# Minibinder design review: VapA/VapB family protein from Gilvimarinus

The target is a VapA/VapB family virulence-associated protein from Gilvimarinus, possibly a single domain of it.

Target sequence: MTAINEQPIRLATDFAKHCKGMLDASALSRAVQLLESTTENRLRTQTPLDAEGSLSSLIYYIKVRCCVAGGRCFSGRVWGQGLANSGTLCGDLYPAEGCSLDDVYCRTCEFTYTATPAYTAVYFFDFNELLLGHFQAGAVDKVYSAGKGEGGWR

Starting binder: GFENYSREELIKRFEKLLDTIDELIDNSDKVTDKSKKLLKEEKKHFKEIEKKLKKEKDHEKKVKILKEVQEVMKEVLEDLQKRYGIKVKFFDN

Here is the predicted structure of the unmutated complex.
Amino acid sequence: MTAINEQPIRLATDFAKHCKGMLDASALSRAVQLLESTTENRLRTQTPLDAEGSLSSLIYYIKVRCCVAGGRCFSGRVWGQGLANSGTLCGDLYPAEGCSLDDVYCRTCEFTYTATPAYTAVYFFDFNELLLGHFQAGAVDKVYSAGKGEGGWR
Amino acid sequence: GFENYSREELIKRFEKLLDTIDELIDNSDKVTDKSKKLLKEEKKHFKEIEKKLKKEKDHEKKVKILKEVQEVMKEVLEDLQKRYGIKVKFFDN
């Protein structure tokens, strides 16, 4: 929670760096702009929602989960070889500016994630690769990984 | 659960999932061009896993693969139902 508000420029910069090539250039630019705008308008940002999740490195894919406390759970998949270890995530879901929690639940069909030794972040997108929200959590593994996949909220 | 399914029963389930994806791709009224691309990517990955499953000889590894894959098949079908408004049943549901 506090880490995201104390590192506003770093969030958008890290997203742009790690998700470059995973999205159309215009979609990446729009998401970066939303992350920068949300950071600069901290007093107008929607209240973060407590969430738990996991990264699981399976044989053929990485499974990504994010469950909002008292709400729905996201499950997604990133095809290909994954992390060496699985882990749990504790953090917060931040709906993007202009998006409600229902928008995140109902419209998410794609996602990206970034896992670093310092944190794990999951970014939720609709069919047009519009950023709907993001889940910011602690680290799961000691190595860097990033990926793109598909999934939905239940 | 899945530990009781033969390799052939699970291959049959793979093929039915692939058929469901094909029906969605062919039903252009409800599926956009971008959605068709996403479905084709999902289909490709399931085909790759099915091919490896057919070649795998180690029973314990086969069971692990099958458990993981059926969990993903369930999630994909649930996403398809929600995203496109279709009604699909798993054979085990």

Nothing here rests on measurement: every structure and every effect on binding is predicted.

## K34E

Binder Lys34, on helix 2, lies against the target's loop residue Phe127 and hydrogen-bonds to its backbone. With K34E, the predicted hold on the target is much looser. The variant has no reliable placement. Glutamate cannot donate lysine's hydrogen bond, and the nearby target acids Glu110 and Glu129 may repel it.

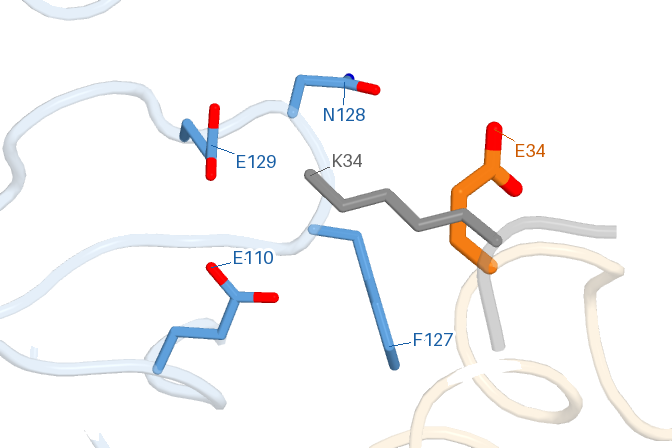
K34E laid onto the earlier pose, with the old side chain gray, the new one orange, and target Glu110, Phe127, Asn128 and Glu129 blue. Dashes in these pictures mark polar contacts in a single prediction; the discussion ignores those that don't recur across predictions.

## F46V

Binder Phe46, on helix 2, rests on Trp79 in a target strand. Looking at F46V, the computed binding verdict is unfavorable. The docking becomes uncertain, perhaps because valine is too short to cover the indole ring.

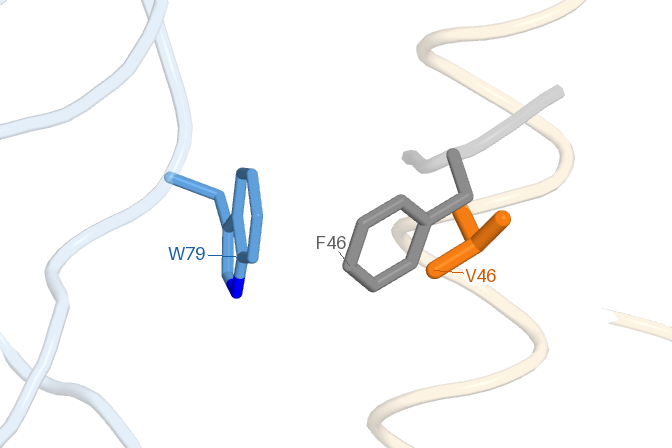
F46V beside target Trp79.

## S35T

Binder Ser35, on helix 2, only grazes target Phe127. With S35T, binding drops sharply, per the model. No dependable pose emerges. So faint a contact does not explain this, though threonine's branched side chain may suit the helix poorly.

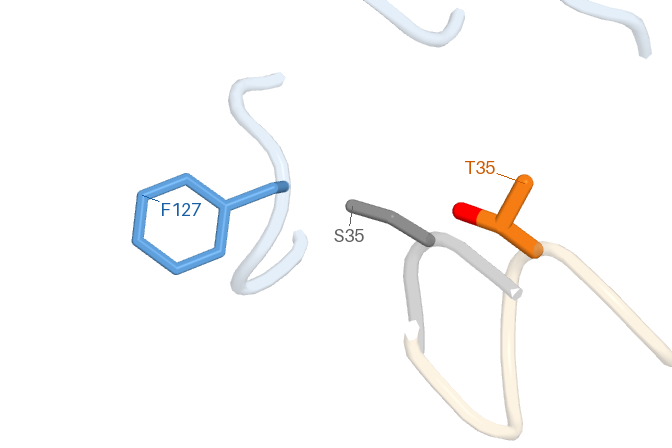
S35T beside target Phe127.

## E68I+E75Y

On binder helix 3, Glu68 touches target Leu58 and Ile59 and hydrogen-bonds to the Ile59 backbone. Glu75 forms a salt bridge with target Lys63 and contacts Arg154. Against the current lead, still the starting binder, E68I+E75Y loses heavily on predicted affinity. Its position on the target is unresolved. Isoleucine gives up side-chain hydrogen bonding and tyrosine gives up the charge, so either could be responsible.

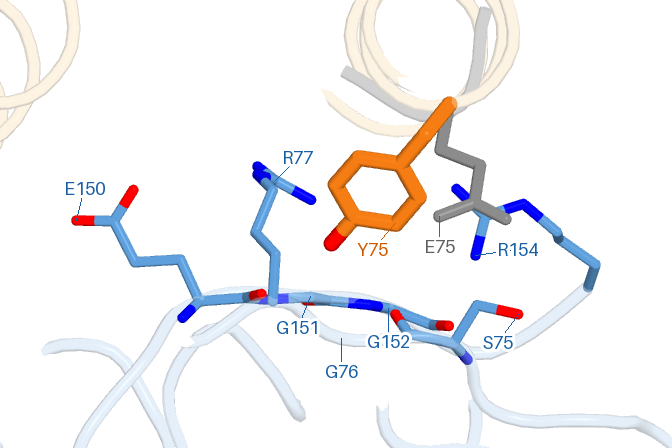
E75Y laid onto the earlier pose, near target Ser75, Arg77, Glu150 and Arg154.

## E42D

Binder Glu42, on helix 2, pairs with target Arg77 and hydrogen-bonds to Trp79, but sits near the like-charged Glu150. For E42D, predicted binding is much higher, and this design becomes the current lead. Asp42 keeps the same partners, while binder Arg83 gains a hydrogen bond to the backbone of target Gly151. The shorter acid may let the binder seat better.

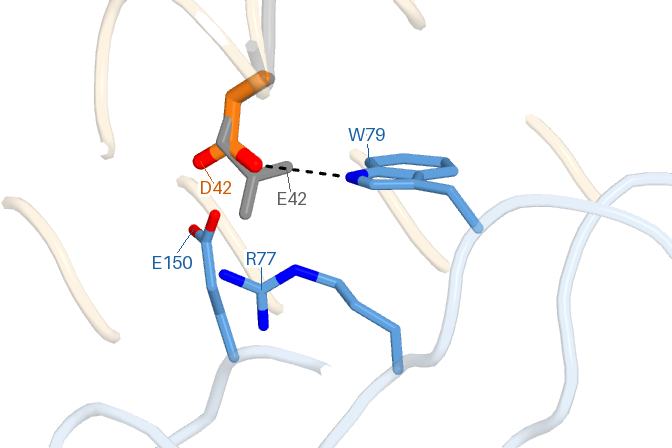
E42D with target Arg77, Trp79 and Glu150.

## V76I+K82N

On binder helix 3, Val76 leans on target Arg77. Lys82 hydrogen-bonds to the target's Trp153 backbone, close to the positive Arg72. With V76I+K82N, the modelled hold is tighter, and both mutations carry forward. Ile76 and Asn82 only brush Arg77 and Trp153, respectively. Relief of repulsion from Arg72 is a plausible cause, but neither mutation is tested alone.

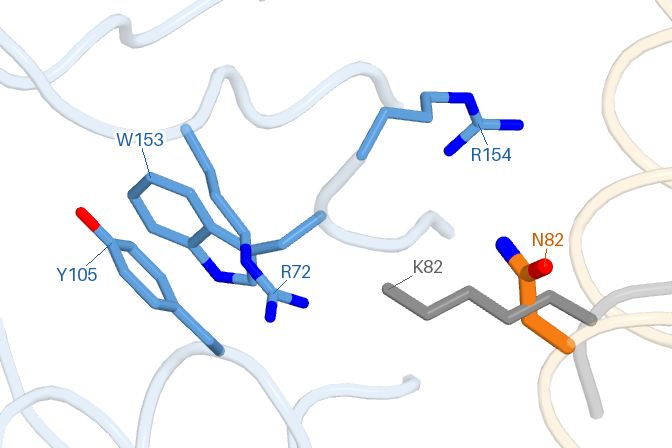
K82N with target Arg72, Tyr105, Trp153 and Arg154.

## R83F

Binder Arg83, on helix 3, touches target Cys109 and hydrogen-bonds to the Gly151 backbone. Looking at R83F, the predicted verdict is strongly unfavorable. The ring meets target Thr108, Cys109 and Phe127. Elsewhere, binder Lys34 and Glu68 gain polar contacts, while Ile49 leaves target Trp79. Nonpolar contact apparently cannot replace arginine's hydrogen bonding here.

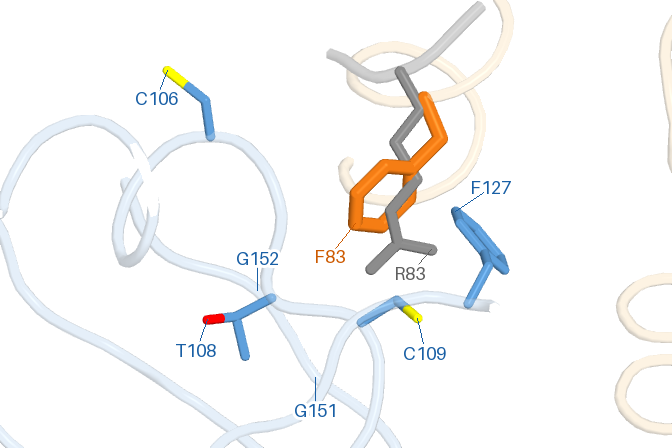
R83F with target Thr108, Cys109, Phe127 and Gly151.

## K34L+I65W

Binder Lys34 rests against target Phe127, and Ile65, on helix 3, against the loop residue Tyr60. With K34L+I65W, binding drops, per the model. Leu34 still meets Phe127, Trp65 reaches both Ile59 and Tyr60, and binder Val72 picks up target Arg77. These contacts do not explain the loss, which could stem from the missing charge or the added bulk.

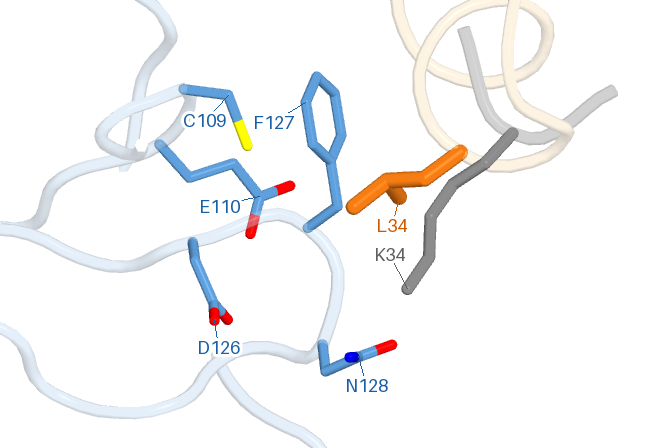
K34L with target Glu110, Asp126, Phe127 and Asn128.

## R83T

Binder Arg83 spans target Cys109 and the Gly151 backbone. Against the current lead, R83T loses on computed affinity. Thr83 makes no lasting contact with the target, although binder Val72 gains Arg77. Threonine can donate a hydrogen bond but is probably too short to deliver it.

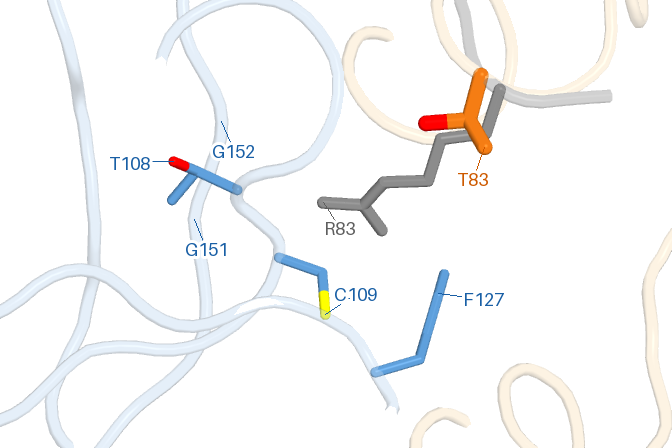
R83T with target Thr108, Cys109, Phe127 and Gly151.

## D42M+E68F

Binder Asp42 hydrogen-bonds to target Trp79 near Glu150. Glu68 lies along target Leu58 and Ile59, with hydrogen bonds involving the backbone at Ile59 and Tyr61. For D42M+E68F, predicted binding is far lower. The complex cannot be modelled with confidence. Both mutations replace a hydrogen-bonding acid with a nonpolar group, and their effects cannot be separated here.

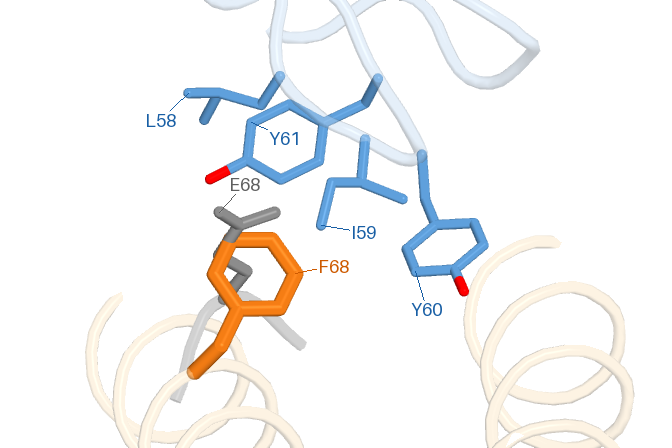
E68F with target Leu58, Ile59, Tyr60 and Tyr61.

## R83A

The mutation R83A cuts the binder side chain that reaches target Cys109 and Gly151 down to a methyl group. The expected hold is much looser. No trustworthy pose remains, which suggests that arginine helps anchor this end of helix 3.

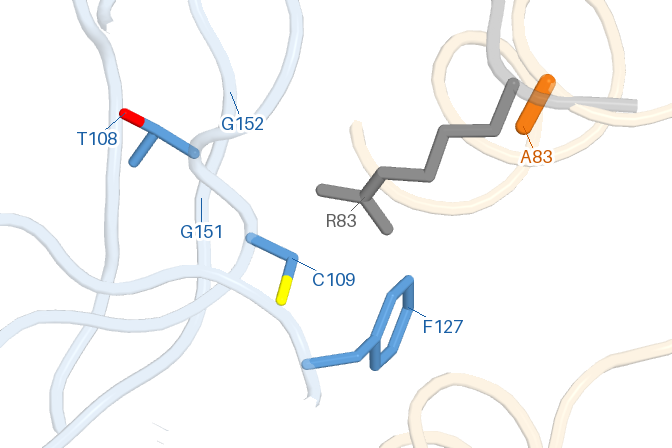
R83A laid onto the earlier pose, near target Thr108, Cys109, Phe127 and Gly151.

## E41K+E68Q

Binder Glu41, on helix 2, sits near the like-charged target Glu150, while Glu68 holds the target's Leu58–Tyr61 stretch. Looking at E41K+E68Q, the predicted verdict is favorable, and the pair joins the current lead.

Lys41 barely reaches Glu150. Gln68 keeps the hydrogen bonds and adds packing against Tyr61. Binder Ser35, Leu38 and Val72 also gain contact with target Phe127, Glu110 and Arg77, respectively. Less repulsion at 41 or a neutral amide beside the hydrophobic loop could each account for the gain.

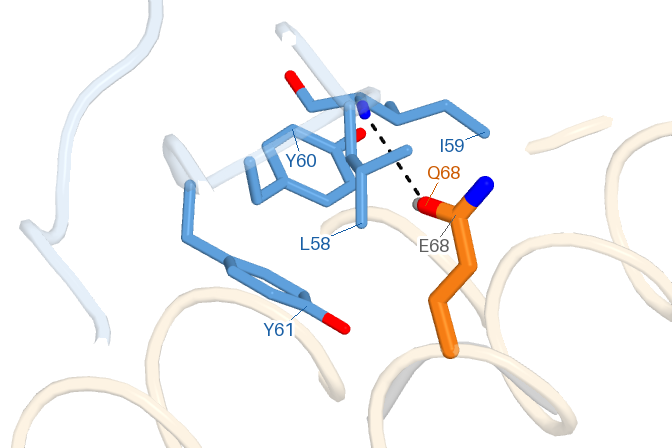
E68Q with target Leu58, Ile59, Tyr60 and Tyr61.

## H45N+K61N

Binder His45, on helix 2, touches target Trp79, while Lys61, on helix 3, has no persistent partner on the target. With H45N+K61N, binding holds roughly steady, per the model, and neither mutation is kept. Asn45 still touches Trp79, as Asp42 now does, and Asn61 remains unengaged. Position 45 seems not to need a ring.

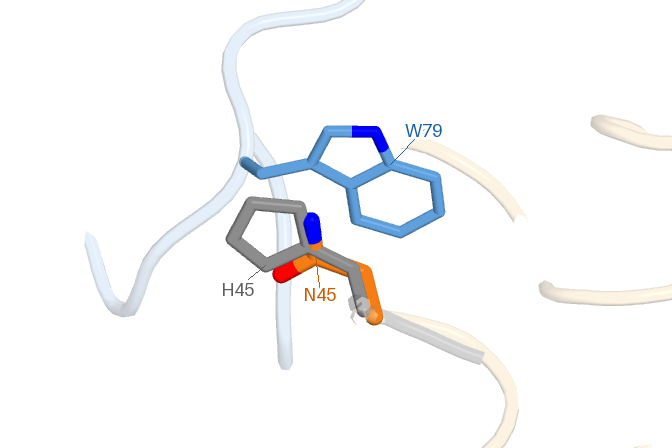
H45N beside target Trp79.

## I76N+R83Q

Binder Ile76 lies against target Arg77. In the current lead, Arg83 hydrogen-bonds to the target backbone at Thr108 and Gly151 and touches Cys109 and Phe127. Against that lead, I76N+R83Q loses heavily on predicted affinity. Its binding mode is uncertain. The result fits the other replacements of Arg83, but a polar residue at 76 may also contribute.

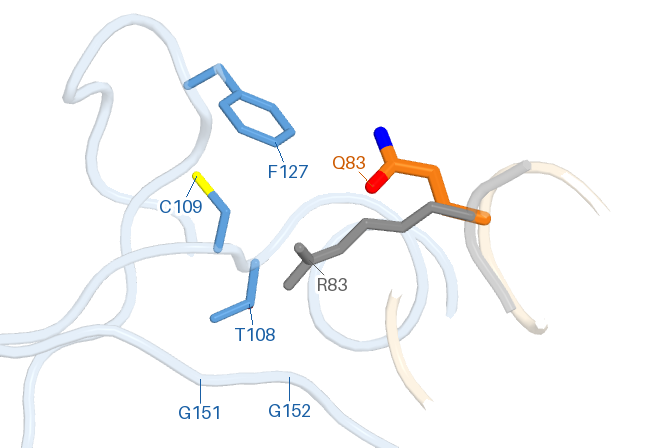
R83Q laid onto the earlier pose, near target Thr108, Cys109, Phe127 and Gly151.

## L38K+H45F

Binder Leu38, on helix 2, sits among target Glu110, Phe127 and Glu150, and His45 meets Trp79. For L38K+H45F, predicted binding is about level, so the current lead stays. Lys38 forms salt bridges with both glutamates and Phe45 stays on Trp79, while binder Val72 loses target Arg77. The cost of stripping water from the charges may cancel the new attraction.

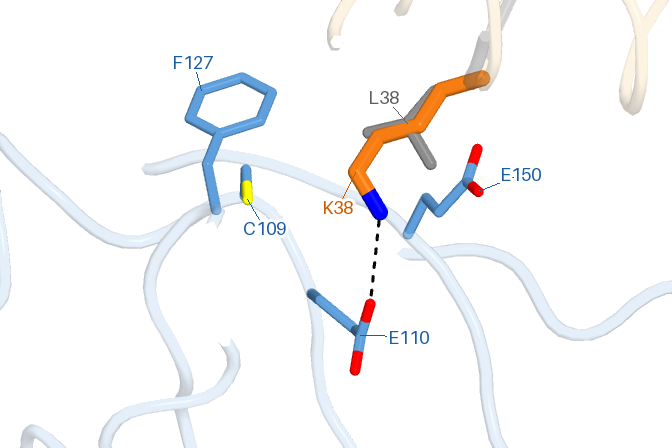
L38K with target Cys109, Glu110, Phe127 and Glu150.

## D42E+I76L

Binder Asp42 engages target Arg77 and Trp79 near Glu150, and Ile76 also touches Arg77. With D42E+I76L, the modelled hold is much looser. Glu42 keeps the salt bridge but loses the Trp79 hydrogen bond and presses against Glu150, while Leu76 hardly meets Arg77.

Among other shifts, binder Asp79 gains a salt bridge to Arg77, but it and Arg83 lose hydrogen bonds to the target backbone. Given the earlier E42D result, the longer acid is the likelier cause, though Leu76 may add to it.

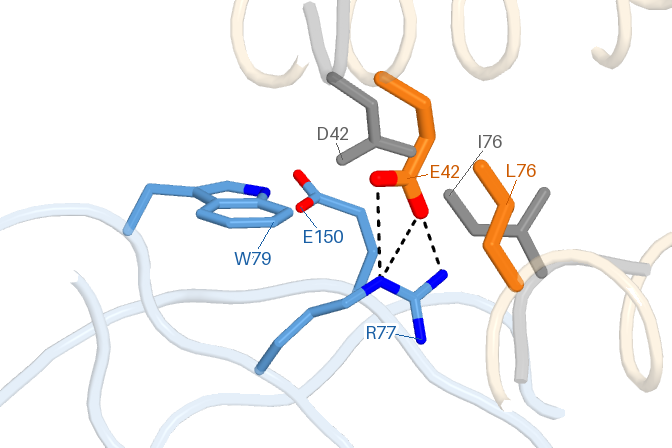
D42E+I76L with target Arg77, Trp79 and Glu150.

## Q68F

Binder Gln68 contacts target Leu58, Ile59 and Tyr61 and hydrogen-bonds along that stretch. Looking at Q68F, the computed verdict is strongly unfavorable. Phe68 finds no stable contact, and binder Lys64 and Val72 lose target Ile59 and Arg77, respectively. Although the loop is hydrophobic, its backbone appears to need a polar partner.

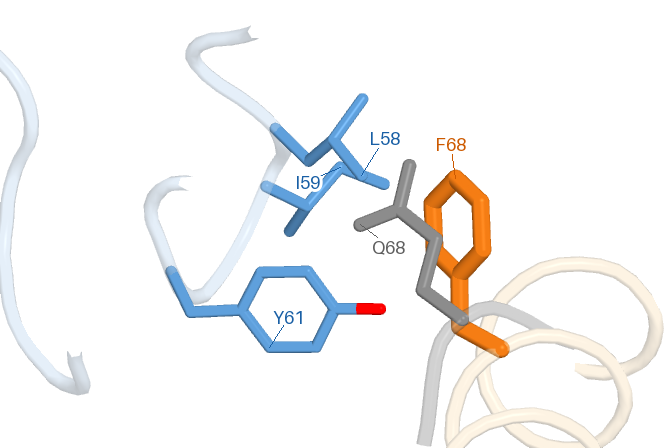
Q68F with target Leu58, Ile59 and Tyr61.

## Final design: E41K+E42D+E68Q+V76I+K82N

The best design carries these five mutations. It is predicted to bind far better than the starting binder, with a confidently modelled interface.

Final binder: GFENYSREELIKRFEKLLDTIDELIDNSDKVTDKSKKLLKKDKKHFKEIEKKLKKEKDHEKKVKILKQVQEVMKEILEDLQNRYGIKVKFFDN

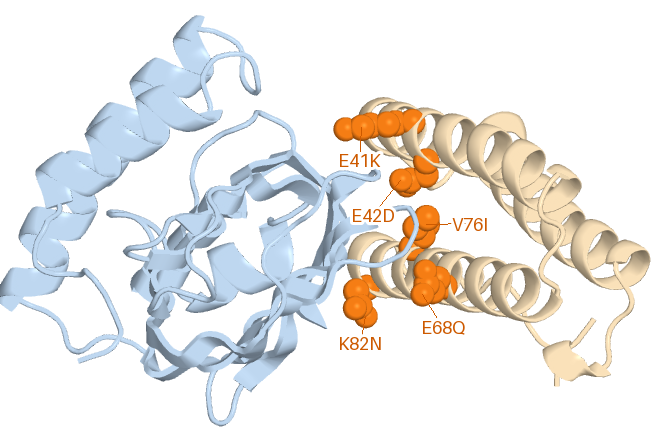
The final complex, with the target pale blue, the binder pale orange and the mutated side chains as orange spheres.

## What this target wants

The predictions favor polar side chains of the right length at three binder positions. At 42, a short acid pairs with target Arg77 and hydrogen-bonds to Trp79. At 68, glutamine holds the Ile59 backbone while lying against the neighboring side chains. At 83, arginine reaches the Thr108 and Gly151 backbone, and every design that replaces it fares worse.

They also favor keeping binder Phe46 on target Trp79, and Lys34 and Ser35 beside Phe127. In the final model, binder Ile49, Ile65, Val72 and Ile76 cover the surface formed by target Tyr60, Tyr61, Arg77 and Trp79. Binder Glu71, Glu75, Glu78 and Asp79 pair with target Lys63 or Arg154. Most of these supporting residues are untested.

Removing like charges at binder positions 41 and 82 accompanies predicted gains, though only in paired mutations. Positions 38, 45 and 61 look tolerant, also on paired evidence. The predictions argue against an acid at 34, threonine at 35, valine at 46, a longer acid at 42, and phenylalanine at 68 or 83, where a ring displaces a hydrogen bond to the target's backbone.